Mutational analysis of a nanobody designed against a MazG domain

The target was the putative catalytic core domain-containing protein of the NTP pyrophosphohydrolase MazG, from the Burkholderia cepacia complex.

Target sequence: MIDLNAISDRHYAWVERMGWHNKTVLESLALIASEIGEAAGECLGGFSIPERFGEELADIILRCVDLAKTEGVNLNEQVAIALQETEWVTDTASERITEVLIDFGKWCNTARKTPLGPDFGAAMGKVVARVIDLAARHRIDLHTAVQLKLEKNALNGTRGRPI

Starting nanobody, numbered sequentially along the chain: DVQLVESGGGLVQPGGSLRLSCAASESISDVIALAWYRQGPGEQRELVAVIVLGEMTYYADSVKGRFTISRDNAKNMVYLLMSNLRPEDTAVYYCNRNRNKPWGQGTQVTVSS

Here is the predicted structure of the unmutated complex.
């Protein structure tokens, strides 16, 4: 059962305790882009390690919820609204991750033009809504994937990246 | 496609309560979000409430604190409990998975003395 605001509060506190809140919004977006890239790589690789796709989606979520806390976005609300407007026109995971990337690009453009406007939270909500819906369509328990990723991060003392 | 049929509307006095029901033709267990909308006389259809899998809900400001959305996946039902009804709540109420899916016939709610 996913509650983005609760995950955001918990993960933000952990990142703050580790001293990792020194990134600009644009640097955070670059890291989110890298997580989307990893998820797209799993789609192209034919899911040779099935749980890895869920891990990559969880990484996108965790970076988004941390940024949402930093920027004061009510992500539960924005995602609920976005799910009423989101439409998939494609059938494969590769095509669906491409649609995530399209909405992410719009989010980046919004952040570049009006970084502190109300459109920033709405654009974030659209990306997260697509990730949640994508996970559901591929029968990934995103709540469990996020919890496993939080546990892995705590053990390794990192956000799960090699660097 | 999941067919959604609204019911439970009626005539009610101001301050009254009603519970709307939305029956699905197929399982809704995998449906990520379900919502209630309404359309008043001469108005555009507007979003009223959303329930997402888990505990995430949204309510329009005009109904917050008075309306409660819920879902029963075992019965393939979505509900809207409306309390402290006002004349401005008069509308045809619809349920849907999102705005881009086909609409049902809706159920009329009329709040009048």
């Amino acid at each position: 059962m996913i509650d983005l605001n609760a995950i955001s509060d918990r993960h933000y506190a952990w990142v703050e305790r580790m001293g990792w809140h020194n990134k600009t919004v644009l640097e955070s977006l670059a890291l989110i882009a890298s997580e989307i890239g990893e998820a797209a790589g799993e789609c192209l690789g034919g899911f040779s390690i099935p749980e890895r796709f869920g891990e990559e989606l969880a990484d996108i979520i965790l970076r988004c919820v941390d940024l949402a806390k930093t920027e004061g976005v009510n992500l539960n609300e924005q995602v609920a609204i976005a799910l009423q407007e989101t439409e998939w026109v494609t059938d494969t995971a590769s095509e669906r991750i491409t649609e995530v990337l399209i909405d992410f690009g719009k989010w980046c453009n919004t952040a570049r033009k009006t970084p502190l406007g109300p459109d920033f939270g709405a654009a974030m909500g659209k990306v997260v809504a697509r990730v949640i819906d994508l996970a559901a369509r591929h029968r990934i328990d995103l709540h469990t994937a996020v919890q496993l990723k939080l546990e892995k991060n705590a053990l390794n003392g990192t956000r799960g990246r090699p660097i | 496609d999941v067919q959604l049929v609204e019911s439970g509307g009626g005539l009610v006095q101001p301050g009254g309560s009603l519970r709307l029901s939305c029956a699905a033709s197929e399982s809704i267990s995998d449906v990520i979000a379900l919502a209630w909308y309404r359309q008043g006389p001469g108005e555009q259809r507007e979003l009223v409430a959303v329930i997402v899998l888990g505990e995430m809900t949204y309510y329009a400001d005009s109904v917050k604190g008075r309306f409660t959305i819920s879902r029963d996946n075992a019965k393939n039902m979505v509900y809207l409990l409306m309390s402290n009804l006002r004349p401005e709540d008069t509308a045809v109420y619809y349920c849907n998975r999102n705005r881009n899916k086909p609409w049902g016939q809706g159920t009329q709610v009329t709040v009048s003395s």

All structures, and every gain, loss or lack of change described here, were estimated by computation rather than measured.

The first variant carried Met56Tyr in CDR2, where the methionine lay against the target's Leu4, Asn76 and Val79. Predicted affinity was higher, and this variant became the parent sequence. The tyrosine also reached target Ile2, Leu83 and Ile132 and hydrogen-bonded to the Asn76 backbone. Its ring probably filled this largely hydrophobic site better than the slender methionine.

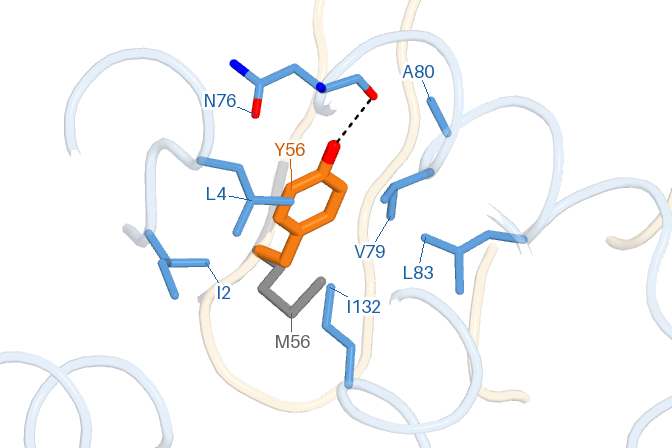
Met56Tyr among target Ile2, Leu4, Asn76, Val79, Leu83 and Ile132, with the old side chain gray, the new one orange and target residues blue. The close-ups each come from a single predicted structure, whose polar contacts are dashed; some don't hold up in repeat predictions, and the text doesn't count them.

Tyr56Gln+Tyr58Gly+Asn96Gly replaced that tyrosine, a neighbouring one resting on target Asn76, Glu77 and Ala80, and a CDR3 asparagine that grazed target Gln84. Predicted affinity was much lower, and the parent sequence was kept. The complex could not be modelled reliably. Losing both aromatic rings was a plausible cause, although the mutations were not separated.

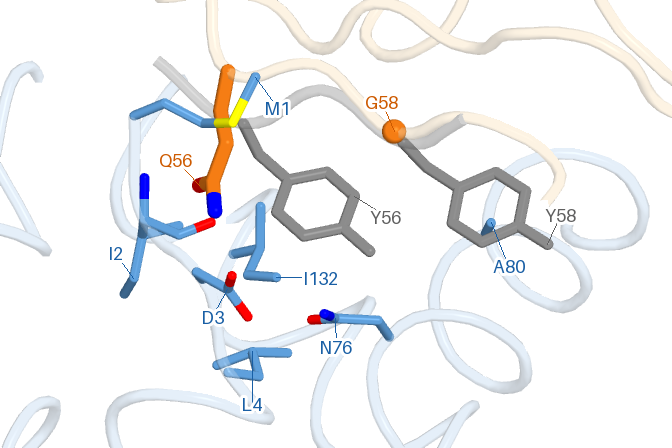
Tyr56Gln and Tyr58Gly overlaid on the parent complex, near target Ile2, Leu4, Asn76, Ala80 and Ile132.

Glu55Leu removed a CDR2 carboxylate that sat close to the like-charged Asp141 of the target. The variant had lower predicted affinity and was discarded. Leucine only brushed target Met1, while the binder's Ile32 lost contact with target Trp88. Relieving the repulsion was apparently not enough when the replacement found little to rest against.

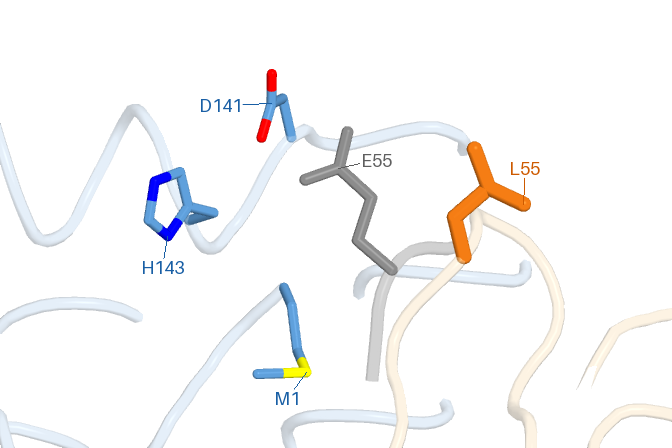
Glu55Leu with target Met1, Asp141 and His143.

Tyr58Arg altered only the ring lying over target Asn76, Glu77 and Ala80. This made predicted affinity much lower, so Tyr58 stayed. No dependable binding geometry emerged. Although arginine might have paired with Glu77, the result suggested that this helical surface was better served by a flat ring than by a flexible, charged chain.

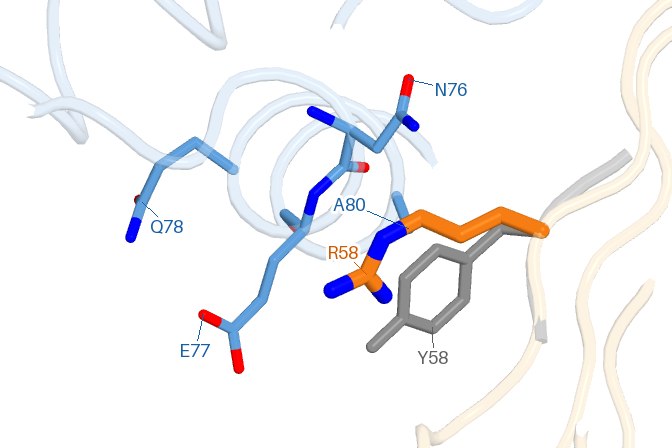
Tyr58Arg overlaid on the parent complex, beside target Asn76, Glu77, Gln78 and Ala80.

Val31Ile+Glu55Ile+Tyr56Phe changed a CDR1 valine at the edge of target Arg137, the glutamate near target Asp141, and the tyrosine in the hydrophobic site. With predicted affinity higher, all three mutations entered the parent sequence. Ile31 made no persistent contact. Ile55 formed a main-chain hydrogen bond with target Ile2 and nestled against Ile132, Ala135 and Ala136, while Phe56 gave up the hydrogen bond to target Asn76 but added Ala80. Unlike the earlier leucine, Ile55 found a nonpolar surface, though either its shape or the adjacent phenylalanine could have made the difference.

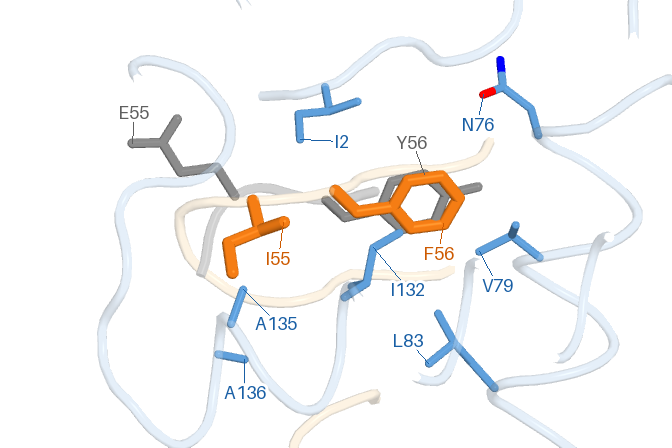
Tyr56Phe and Glu55Ile with target Ile2, Asn76, Val79, Leu83, Ile132, Ala135 and Ala136.

Ile51Pro+Ile55Val+Phe56His altered both new CDR2 residues and an isoleucine that touched target Met1. Predicted affinity fell far below that of the parent sequence, which was retained. Pro51 had no lasting contact, Val55 lost target Ala135 and Ala136, and His56 left the hydrophobic site for Ile2 and Asp3. Reduced nonpolar burial probably contributed, and proline may have distorted the strand entering the loop.

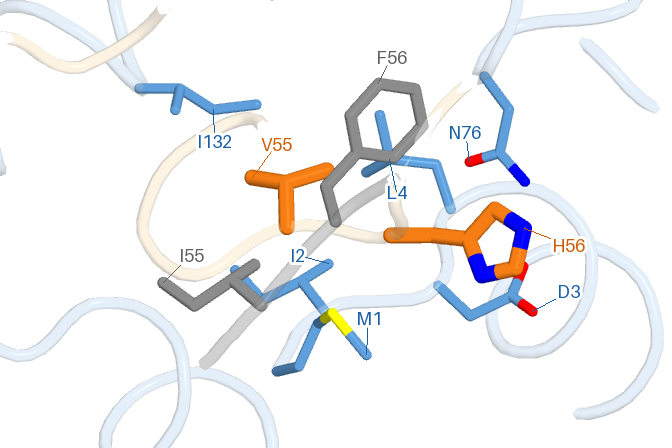
Phe56His and Ile55Val, with the parent overlaid on the new pose, near target Met1, Ile2, Asp3, Leu4, Asn76 and Ile132.

In Gly54Tyr+Asn98His+Lys101Arg, the original glycine skimmed target Met1, while in CDR3 the asparagine hydrogen-bonded to the target's Thr86 backbone and the lysine paired with its Glu87. The combination gave much lower predicted affinity and was dropped. Tyr54 bonded to the backbone of target Ile140, His98 bonded to that of Gln84, Glu85 and Thr86, and Arg101 preserved the salt bridge. The binder's Ala33 lost target Leu83, but the contacts did not explain so large a decline.

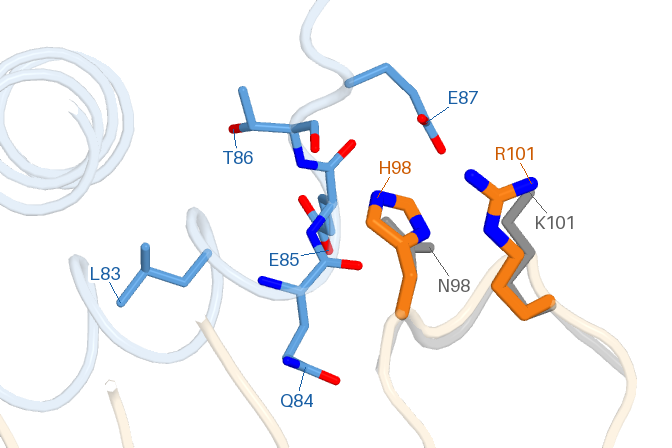
Asn98His and Lys101Arg alongside target Leu83, Gln84, Glu85, Thr86 and Glu87.

Leu34Phe enlarged a CDR1 residue with no regular target contact. Predicted affinity was essentially unchanged, and leucine was kept. The phenylalanine made only glancing contact with target Gln84, consistent with a position contributing little to the interface.

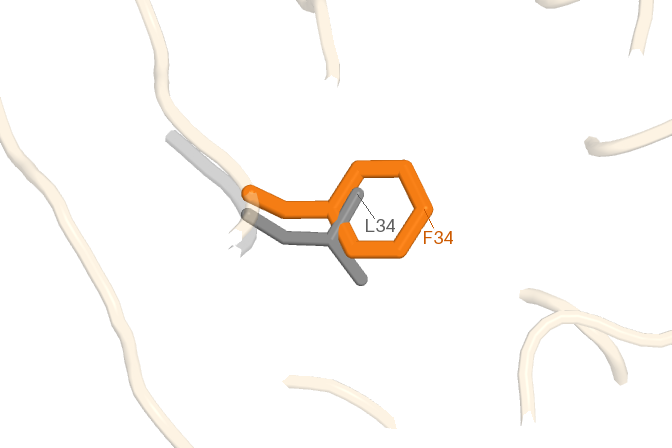
Leu34Phe, with no target residue near enough to be drawn.

Val50Tyr+Ile55Val+Asn98Asp changed the valine against target Ala80, the isoleucine against target Ile132, Ala135 and Ala136, and the asparagine bonded to target Thr86. Much lower predicted affinity ruled this variant out. Its placement on the target was uncertain. Tyrosine may have crowded Ala80, valine may have underfilled its site, and aspartate would have brought negative charge near target Glu85 and Glu87.

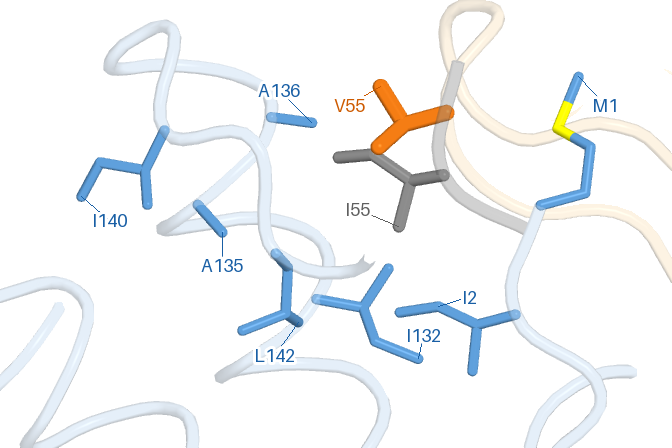
Ile55Val with target Met1, Ile2, Ile132, Ala135, Ala136, Ile140 and Leu142.

Ile55Met varied only the residue that bonded to target Ile2 and lay against Ile132, Ala135 and Ala136. Predicted affinity stayed about level, leaving isoleucine in place. Methionine kept those interactions and extended to target Leu142, but the binder's Phe56 lost target Leu4. The site seemed to accept a longer hydrophobic chain without net benefit.

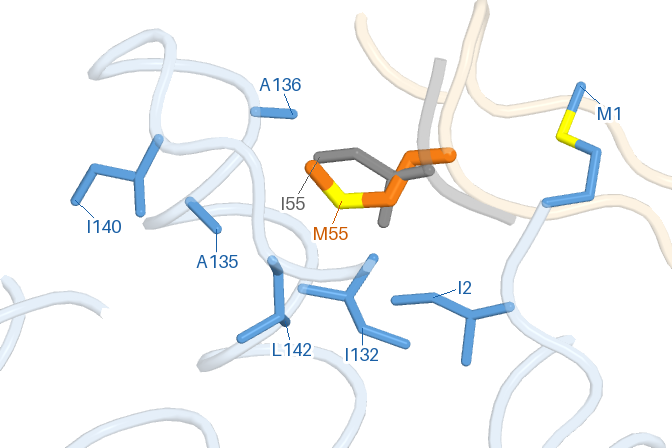
Ile55Met among target Ile2, Ile132, Ala135, Ala136 and Leu142.

Ala33Leu+Leu53Phe+Thr57Trp enlarged an alanine touching target Leu83 and two CDR2 residues at target Met1, the leucine only marginally in contact. There was no appreciable change in predicted affinity, and none was adopted. Leu33 and Trp57 kept the same partners, Phe53 had no stable one, and the binder's Arg97 and Asn98 lost hydrogen bonds to target Gln84 and Thr86. The extra bulk appeared to find little new surface.

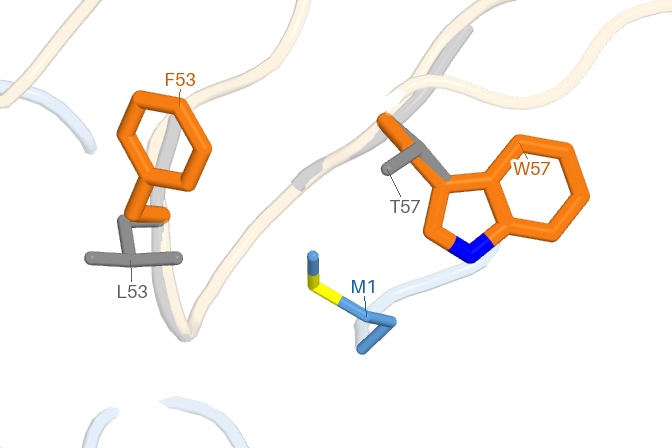
Thr57Trp and Leu53Phe near target Met1.

Val52Ile+Gly54Asn+Tyr58Gly replaced a CDR2 valine touching target Ile132, the glycine near target Met1, and the tyrosine over target Asn76, Glu77 and Ala80. Predicted affinity was far lower, so the parent sequence stood. As with the earlier variants lacking Tyr58, no trustworthy complex was obtained, making loss of that ring the likeliest cause.

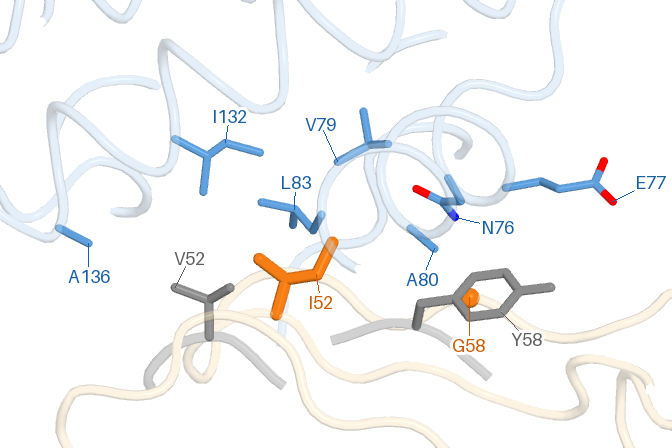
Val52Ile and Tyr58Gly with target Asn76, Glu77, Ala80, Leu83 and Ile132.

Ile32Leu+Val52Ala+Gly54Asp combined a change to the CDR1 isoleucine lying on target Asp133, Ala136 and Arg137 with changes to the same valine and glycine. Higher predicted affinity made this the parent sequence. Leu32 kept target Asp133 and shifted to Leu83 and Trp88, whereas Ala52 and Asp54 only grazed target Leu83 and Met1, respectively. The binder's Phe56 gained target Ile2, and its Arg99 formed a salt bridge with target Glu85. The smaller residue 52 may have let its neighbours settle, but no mutation could be credited individually.

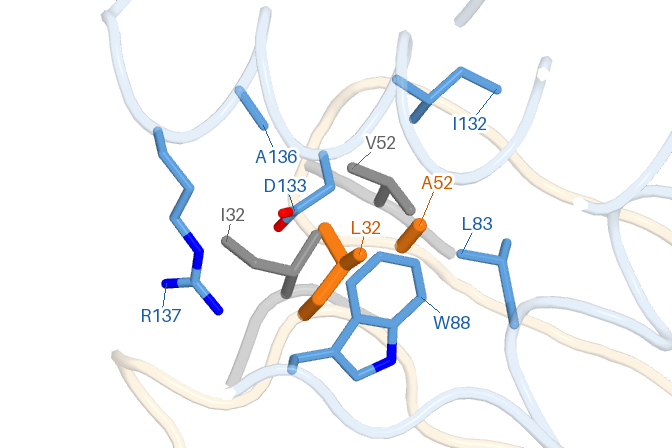
Ile32Leu and Val52Ala with target Leu83, Trp88, Ile132, Asp133, Ala136 and Arg137.

Ile55Leu+Phe56Tyr+Arg99Leu altered the isoleucine now resting on target Ala136, the phenylalanine in the hydrophobic site, and the arginine paired with target Glu85. The variant was set aside because its predicted affinity was lower. Leu55 and Leu99 preserved the main-chain hydrogen bonds, and Tyr56 bonded to target Asn76 but lost Ala80. Removal of the salt bridge was one plausible cost, though leucine at 55 had also fared poorly before.

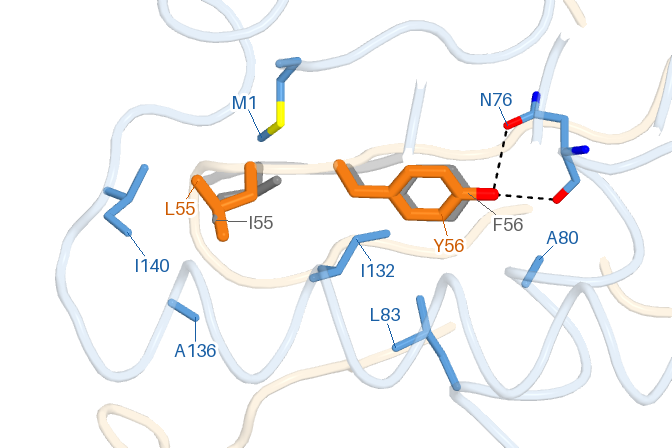
Phe56Tyr and Ile55Leu with target Asn76, Ala80, Leu83, Ile132 and Ala136.

Asp30Gly+Ala52Val+Ile55Glu changed a CDR1 aspartate with a backbone hydrogen bond to target Arg137, the alanine near target Leu83, and the isoleucine on target Ala136. Predicted affinity was markedly lower, and the mutations were rejected. Gly30 kept the bond, and Val52 contacted target Leu83 while the binder's Leu32 lost it. Glu55 bonded to the backbone of target Leu142 but again approached Asp141. Charge repulsion and displacement of Leu32 may both have contributed.

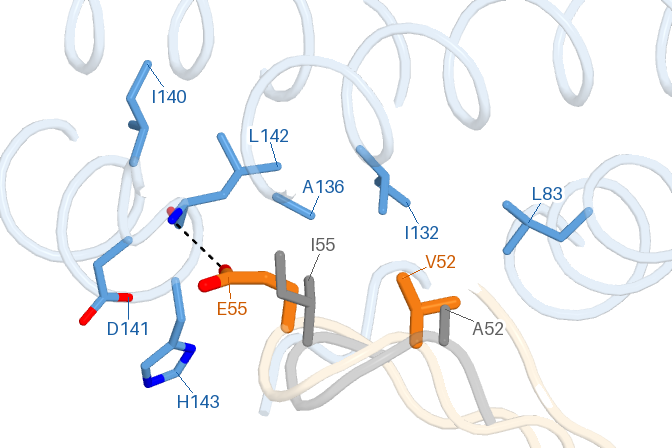
Ile55Glu and Ala52Val with target Leu83, Ile132, Ala136, Asp141 and Leu142.

The best design therefore carried Val31Ile+Ile32Leu+Val52Ala+Gly54Asp+Glu55Ile+Met56Phe. Its predicted affinity was much higher than that of the starting nanobody, and its interface was modelled with confidence.

Final sequence: DVQLVESGGGLVQPGGSLRLSCAASESISDILALAWYRQGPGEQRELVAVIALDIFTYYADSVKGRFTISRDNAKNMVYLLMSNLRPEDTAVYYCNRNRNKPWGQGTQVTVSS

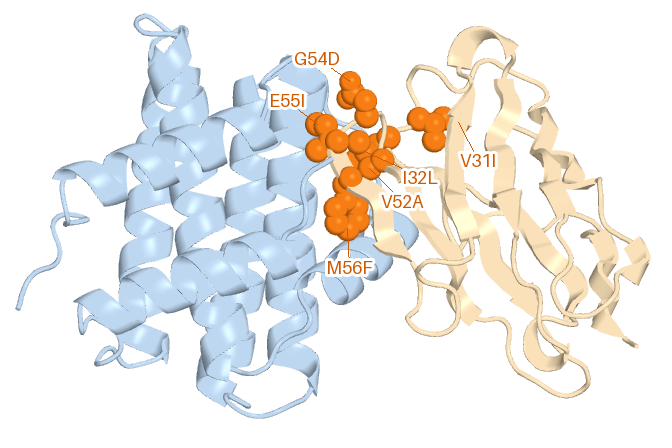
The final complex, with the target pale blue, the binder pale orange and side chains differing from the start shown as orange spheres.

Overall, the predictions favored an interface centred on CDR2: phenylalanine or tyrosine at binder position 56, among target Ile2, Leu4, Val79, Leu83 and Ile132; tyrosine at 58, over target Asn76, Glu77 and Ala80; and isoleucine or methionine at 55, near target Ala136 with its backbone bonded to Ile2. With less certainty, they favored leucine at 32 against target Leu83 and Trp88, together with a small residue at 52. Polar support came from binder Tyr37 and Arg97 to Arg99 along target Gln84 to Thr86, including the Arg99 salt bridge to Glu85. The predictions argued against replacing Tyr58 and, mostly from combined mutations, against glutamine or histidine at 56 and valine, leucine or glutamate at 55. Added bulk at 33, 34, 53 and 57 brought no predicted gain.